One leucine on the target lay within reach of both of the binder's contacting helices, at one end of a largely hydrophobic, helical surface. That target was a ubiquitin-like protease family profile domain-containing protein from Phaseoleae, possibly just one domain of it.

The target sequence: MRFYYFVRLLFGNDLLSTTVLQVLNLYLHHLCIERRNATIYGFLDPVIIQSVGNKSEEVQKYLIEMFEKVGKEVYLAPYLHKGHWQLLVIVPDRSLVVLLCSLHKKANTLSIKNILEASLEAHSRLQGVPSVFRKNMQIITPNCRRQLSRYECGYYVLKHIHTIICTNITESWNKIFNDSSPMEDTDIEDIRRN

The starting design, a 93-residue minibinder: SEAQREFRRQVQELLNDLNRKLSVLSKMPLTSDDYKFIIDVMMGVLERFNEYINEAARTDSRAELERILAKMRAIHDEARRKLDALAELLRRQ

This is the structural model for those sequences.
Amino acid sequence: MRFYYFVRLLFGNDLLSTTVLQVLNLYLHHLCIERRNATIYGFLDPVIIQSVGNKSEEVQKYLIEMFEKVGKEVYLAPYLHKGHWQLLVIVPDRSLVVLLCSLHKKANTLSIKNILEASLEAHSRLQGVPSVFRKNMQIITPNCRRQLSRYECGYYVLKHIHTIICTNITESWNKIFNDSSPMEDTDIEDIRRN
Amino acid sequence: SEAQREFRRQVQELLNDLNRKLSVLSKMPLTSDDYKFIIDVMMGVLERFNEYINEAARTDSRAELERILAKMRAIHDEARRKLDALAELLRRQ
């Protein structure tokens, strides 16, 4: 299975995009098993968390269930809002959300913000964290690579996920994602070879 | 056109069904071979669906769109049976 096929299919038909990302999540989970870091990364179902057609209570229930019963250190969540794919990275034990958006949208435009906040507060409480040590949810928006056209967002999401898994990133998000230059054609060529 | 809008609606229903089945499977204790099986099934579906959706975009003929949709339903039915069989096998263990 080649990472390149997911990138190609994602741009081929908008009807397929959600299904492609679900299959990509399975592929990336399998990759984590092979790289022996499956205990670090969890993957959220983009169909459940997407902004259209889902009740906030159902999304919140899903997130809490994933945090408590699956129990990963870092969750990778492709997120679709108004035709734009972006990557949410959720670190429940630190009440931290990392928004990797190739359009560099600000955290205050994140439509799922209230649901994430409620879910992370519940996680902290369920883990027995005393109220004096509970952290408010923080959203950071690293200065990641910036797309030049509106059709590239899927490539950036996939590249971010691949980088995070293959280099075992769990912290220092702003330090690591600090190059806002666009993806090069050579980055695309490297994806095709792998 | 009305025929193309109905075609896209029907394809979305097929994809939604497969998405639900993938969600069920993703919660089960999958082995590496189980992941490979699911991915192979779904990549086969996605590649062929991509080709048929592109073909469908080039016609407004209801007869042609129904012919294309029938082929896509057969692909979906084969995939559905494979995914359902895996899910049943996993429940028995």
């Amino acid at each position: 299975m080649r990472f390149y096929y997911f990138v190609r299919l994602l741009f081929g038909n908008d009807l397929l995009s959600t299904t492609v990302l679900q299959v990509l999540n399975l592929y990336l989970h399998h990759l984590c098993i092979e790289r022996r870091n499956a205990t670090i990364y969890g993957f959220l179902d983009p169909v459940i968390i997407q902004s259209v057609g889902n009740k906030s209570e159902e999304v919140q229930k899903y997130l809490i269930e994933m945090f408590e019963k699956v129990g990963k250190e870092v969750y990778l969540a492709p997120y679709l809002h108004k035709g734009h794919w972006q990557l949410l990275v959720i670190v429940p034990d630190r009440s931290l959300v990392v928004l990797l958006c190739s359009l560099h949208k600000k955290a205050n435009t994140l439509s799922i913000k209230n649901i994430l906040e409620a879910s992370l507060e519940a996680h902290s409480r369920l883990q027995g964290v005393p109220s004096v040590f509970r952290k408010n949810m923080q959203i950071i928006t690293p200065n990641c690579r910036r797309q030049l056209s509106r059709y590239e967002c899927g490539y950036y999401v996939l590249k971010h996920i691949h980088t995070i898994i293959c280099t075992n990133i769990t912290e220092s998000w702003n330090k690591i994602f600090n190059d806002s230059s666009p993806m090069e054609d050579t980055d695309i060529e490297d994806i095709r070879r792998n | 056109s009305e025929a193309q809008r109905e075609f896209r609606r029907q394809v979305q229903e097929l994809l939604n069904d497969l998405n639900r089945k993938l969600s069920v499977l993703s919660k089960m204790p999958l082995t590496s071979d189980d992941y490979k099986f699911i991915i192979d099934v779904m990549m086969g579906v996605l590649e062929r669906f991509n080709e048929y959706i592109n073909e469908a975009a080039r016609t407004d003929s209801r007869a042609e769109l129904e012919r294309i949709l029938a082929k896509m339903r057969a692909i979906h039915d084969e995939a559905r049976r494979k995914l359902d069989a895996l899910a049943e096998l996993l429940r028995r263990q």

All the structures and outcomes here came from computer models, and none was checked at the bench.

The leucine was the target's L16. The binder's first helix ran past it and target residues L15, T19 and Q22, while the second stretched from target N13, over L9 and V23, to H29 and H30. Each mutant was compared with the baseline, the best design up to that point.

We began with N to E at position 50, in the second helix, which left the modelled interaction about the same. Binder N50 had rested against target L9 and L16. The glutamate kept L9 and formed a salt bridge with target R8, but binder E47 lost its own bridge to that arginine, so one ion pair may simply have replaced another. The baseline stood.

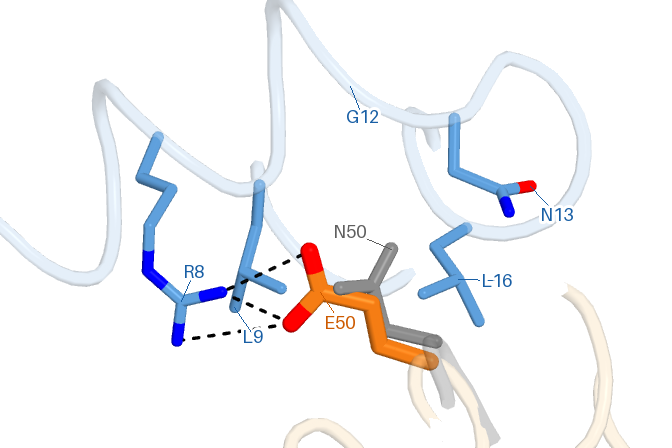
N to E at position 50 near target R8, L9, N13 and L16, with the old side chain gray, the new one orange and the target blue. Here and below, any dashes link polar atoms that lie close in one sampled model; the text follows the consensus of the predictions, so the two can differ.

Y to R at position 35, earlier in the same helix, was predicted to boost binding. The tyrosine had lain against target L26, H29, H30 and I33, with a hydrogen bond to H29. Arginine held only H29, hydrogen bond included, while binder I38 gained contact with target L26. A flexible, polar side chain may suit this histidine-bearing edge, though the contacts alone did not explain the gain. This mutant became the baseline.

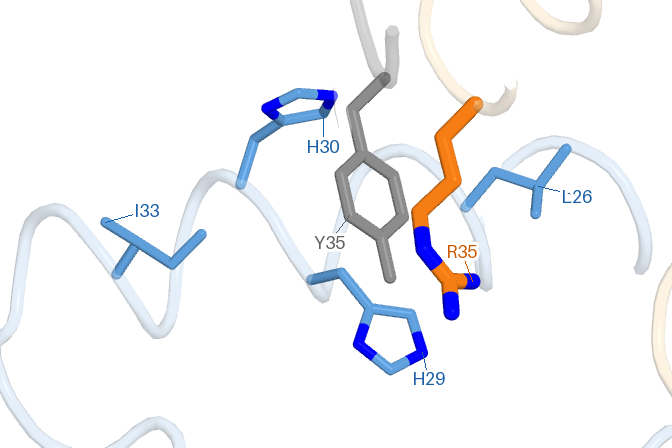
Y to R at position 35, with target L26, H29, H30 and I33.

Pairing L to F at position 15 with R to Y at position 35 made the modelled interaction much weaker. In the first helix, phenylalanine kept the leucine's contacts with target L15 and L16 and added T19. The restored tyrosine regained its broad footprint, without the hydrogen bond to H29. Meanwhile, binder F49 and I53 both lost target L16. The larger ring at 15 may have crowded that spot, but the reversal at 35 probably cost something too, and neither was kept.

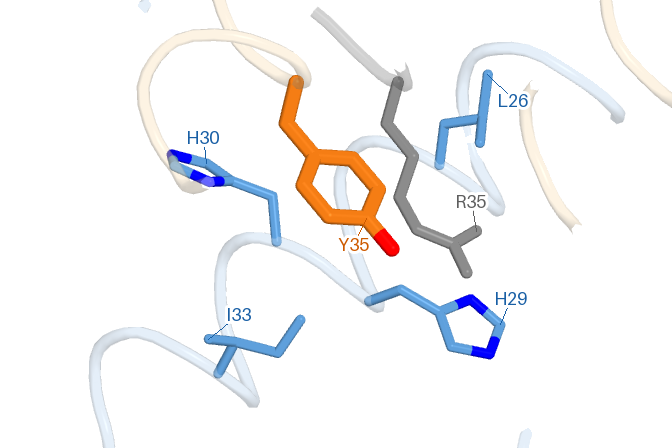
R to Y at position 35, with target L26, H29, H30 and I33.

M to Q at position 42, midway along the second helix, was predicted to diminish binding. Both side chains touched target V23, but a valine offers an amide no hydrogen-bonding partner, so the greasier methionine was presumably the better match. It stayed.

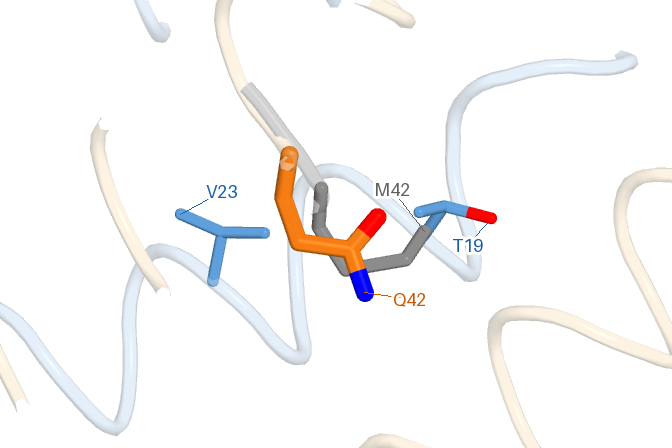
M to Q at position 42, beside target T19 and V23.

With N to Y at position 19, in the first helix, predicted binding hardly moved. The tyrosine kept contact with target Q22 and V47 and traded a hydrogen bond to T19 for one to D45, while binder S23 lost its bond to D45. Gains and losses apparently cancelled, and N19 remained.

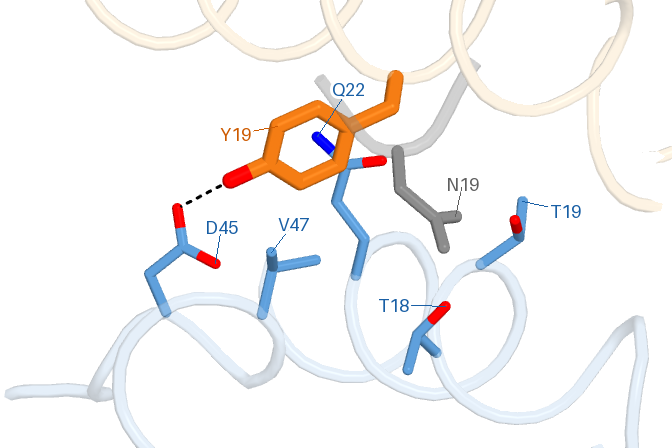
N to Y at position 19, among target T18, T19, Q22, D45 and V47.

The modelled interaction got weaker with R to V at position 35. Valine touched target L26 and H30 but gave up H29, and binder I39 lost target L26. A short, nonpolar side chain probably could not replace arginine's reach toward the histidine, so the baseline kept R35.

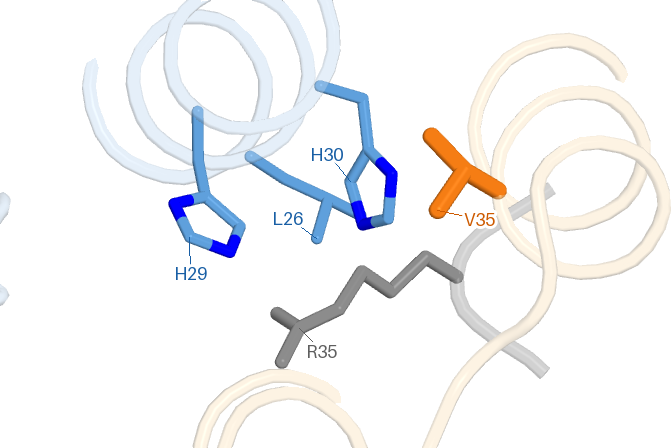
R to V at position 35, with target L26, H29 and H30.

L to I at position 46 made no real difference to predicted binding. This second-helix leucine sat among target L9, L16, T19, V20 and V23. Isoleucine let go of L16 and V23, yet a hydrophobic side chain of the same size seemed to be enough. The leucine was retained.

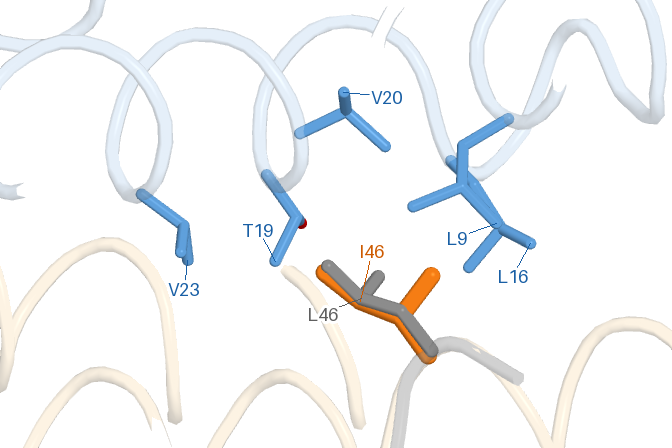
L to I at position 46, surrounded by target L9, L16, T19, V20 and V23.

Together, I to V at position 39 and N to D at position 50 weakened the modelled interaction. In the second helix, valine reached the same target residues as isoleucine: V23, L26 and Y27. Aspartate hydrogen-bonded to target N13 and kept L9 but lost L16. Glutamate had lost L16 without a penalty, so that loss alone was a poor explanation. The cost could not be assigned to either replacement, and both were dropped.

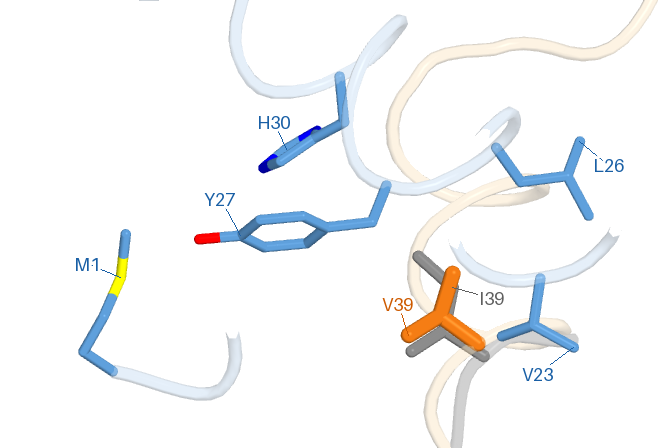
I to V at position 39, near target M1, V23, L26, Y27 and H30.

L to W at position 46 was predicted to diminish binding sharply. Tryptophan kept all the leucine's partners, added target Y5 and F6, and hydrogen-bonded to T19. However, binder N19 lost its bond to T19, and binder N50 lost target L16. Since isoleucine had been tolerated, the likely problem was bulk, with the indole disturbing its neighbours. The baseline was unchanged.

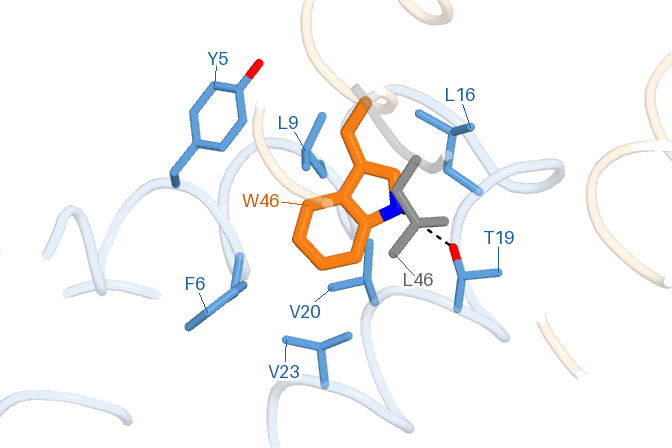
L to W at position 46, with target Y5, F6, L9, L16, T19, V20 and V23.

For L to S at position 30, in the loop between the contacting helices, the modelled interaction came out weaker. The leucine had only grazed target L26, and serine made no lasting contact. So small a change at the interface explained little, and perhaps the leucine supported the binder's own loop. It stayed in place.

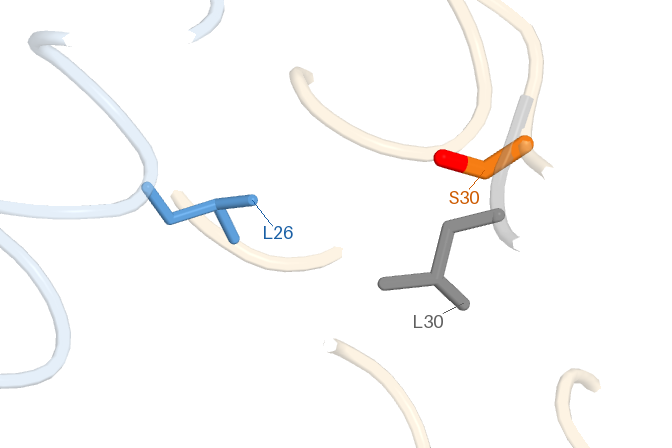
L to S at position 30, near target L26.

E to F at position 47, in the second helix, strengthened the modelled interaction. In this baseline the glutamate merely brushed target Y5 and L9, whereas phenylalanine settled against both. An aromatic ring plausibly covered that nonpolar patch better than a carboxylate could. F47 was carried forward.

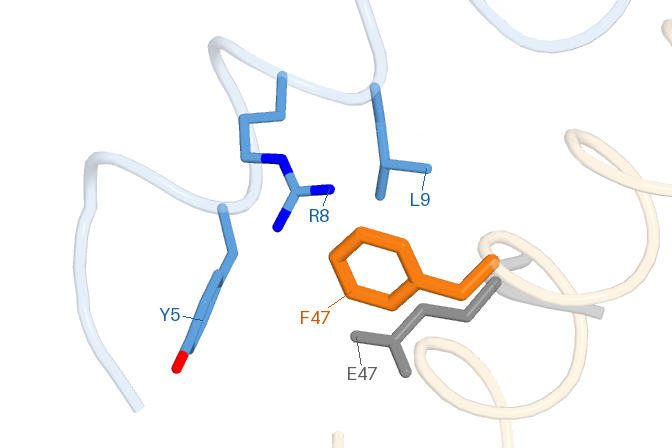
E to F at position 47, with target Y5, R8 and L9.

Predicted binding fell steeply with I to T at position 53, late in the second helix. Isoleucine had pressed against target N13 and L16. Threonine hydrogen-bonded to N13 but left L16, and binder N54 lost its own bond to N13. The new polar contact was apparently poor compensation for hydrophobic cover, and I53 stayed.

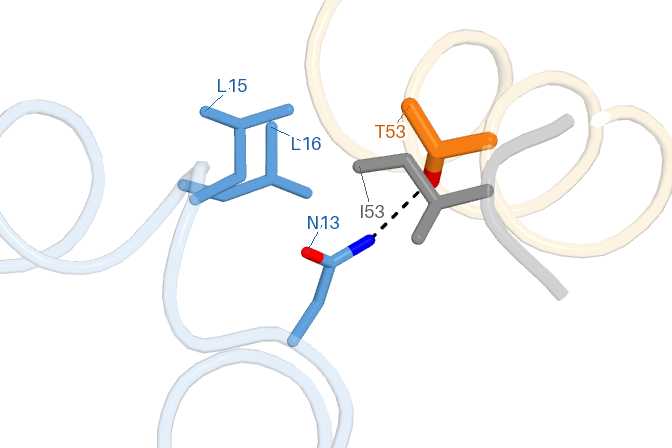
I to T at position 53, beside target N13, L15 and L16.

Combining G to P at position 44 with R to A at position 80 was predicted to boost binding. Neither position, in the second and third helices respectively, held a contact with the target before or after. Binder N50 gained a hydrogen bond to the backbone of target N13, while binder M43 lost target Y5 and binder L46 lost target L16. Proline usually strains a helix and may have shifted this one, but the cause was unclear and neither replacement was tried alone. Both entered the baseline.

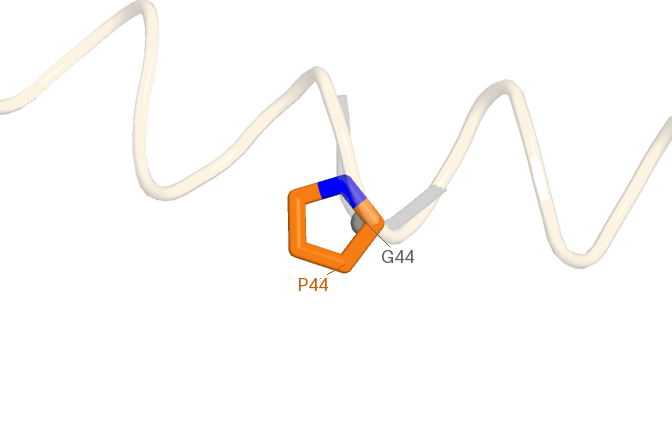
G to P at position 44, with no target residue near enough to be drawn.

F to Q at position 49 left predicted binding essentially level. This second-helix ring had leaned on target L16, which glutamine scarcely reached. Binder I53 picked up target L15, perhaps offsetting the loss. The baseline kept F49.

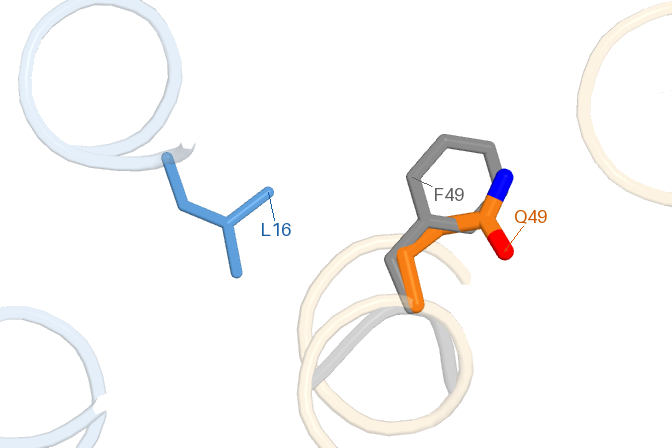
F to Q at position 49, next to target L16.

S to N at position 32, together with F to R at position 47, made the modelled interaction far weaker. Early in the second helix, asparagine turned glancing contacts with target H30 and I33 into firm ones and hydrogen-bonded to the backbone of H30. Arginine, however, lost the ring's contacts with target Y5 and L9, and binder M43 also lost L9. The earlier gain from F47 made its removal the likelier cause, although this pair could not prove it. Neither was adopted.

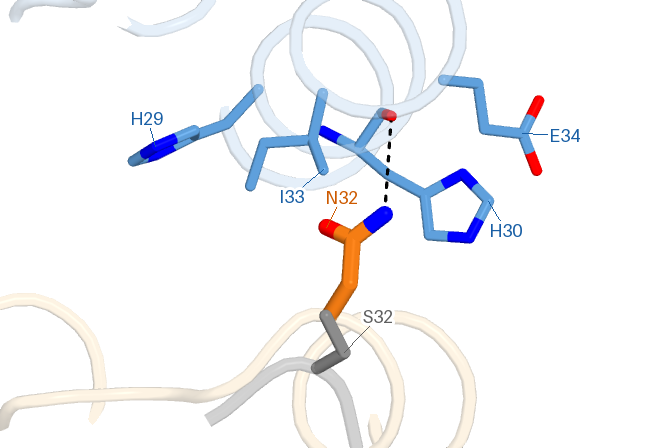
S to N at position 32, with target H29, H30, I33 and E34.

The best design therefore carried R35, P44, F47 and A80. Its modelled interaction was much stronger than the starting design's, and its interface was predicted with confidence.

Its sequence: SEAQREFRRQVQELLNDLNRKLSVLSKMPLTSDDRKFIIDVMMPVLFRFNEYINEAARTDSRAELERILAKMRAIHDEAARKLDALAELLRRQ

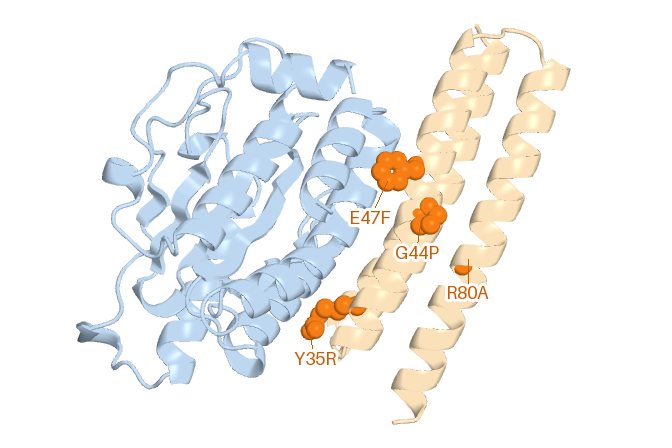
The whole final complex, with the target pale blue, the binder pale orange and side chains that differ from the start as orange spheres.

So what did this target want? The predictions favored a hydrophobic stripe along the binder's second helix: methionine at 42 against target V23, leucine or isoleucine at 46 against L9 and V20, phenylalanine at 47 over Y5 and L9, and isoleucine at 53 on L16. They preferred arginine at 35 beside target H29 and leucine in the loop at 30, and favored P44 and A80 as a pair. Binder positions 19, 49 and 50 each tolerated the single replacement tried. The things to avoid were tryptophan at 46, polar replacements at 42 and 53, and, less certainly, phenylalanine at 15 and arginine at 47. Extra contacts or a new hydrogen bond did not by themselves mean stronger predicted binding.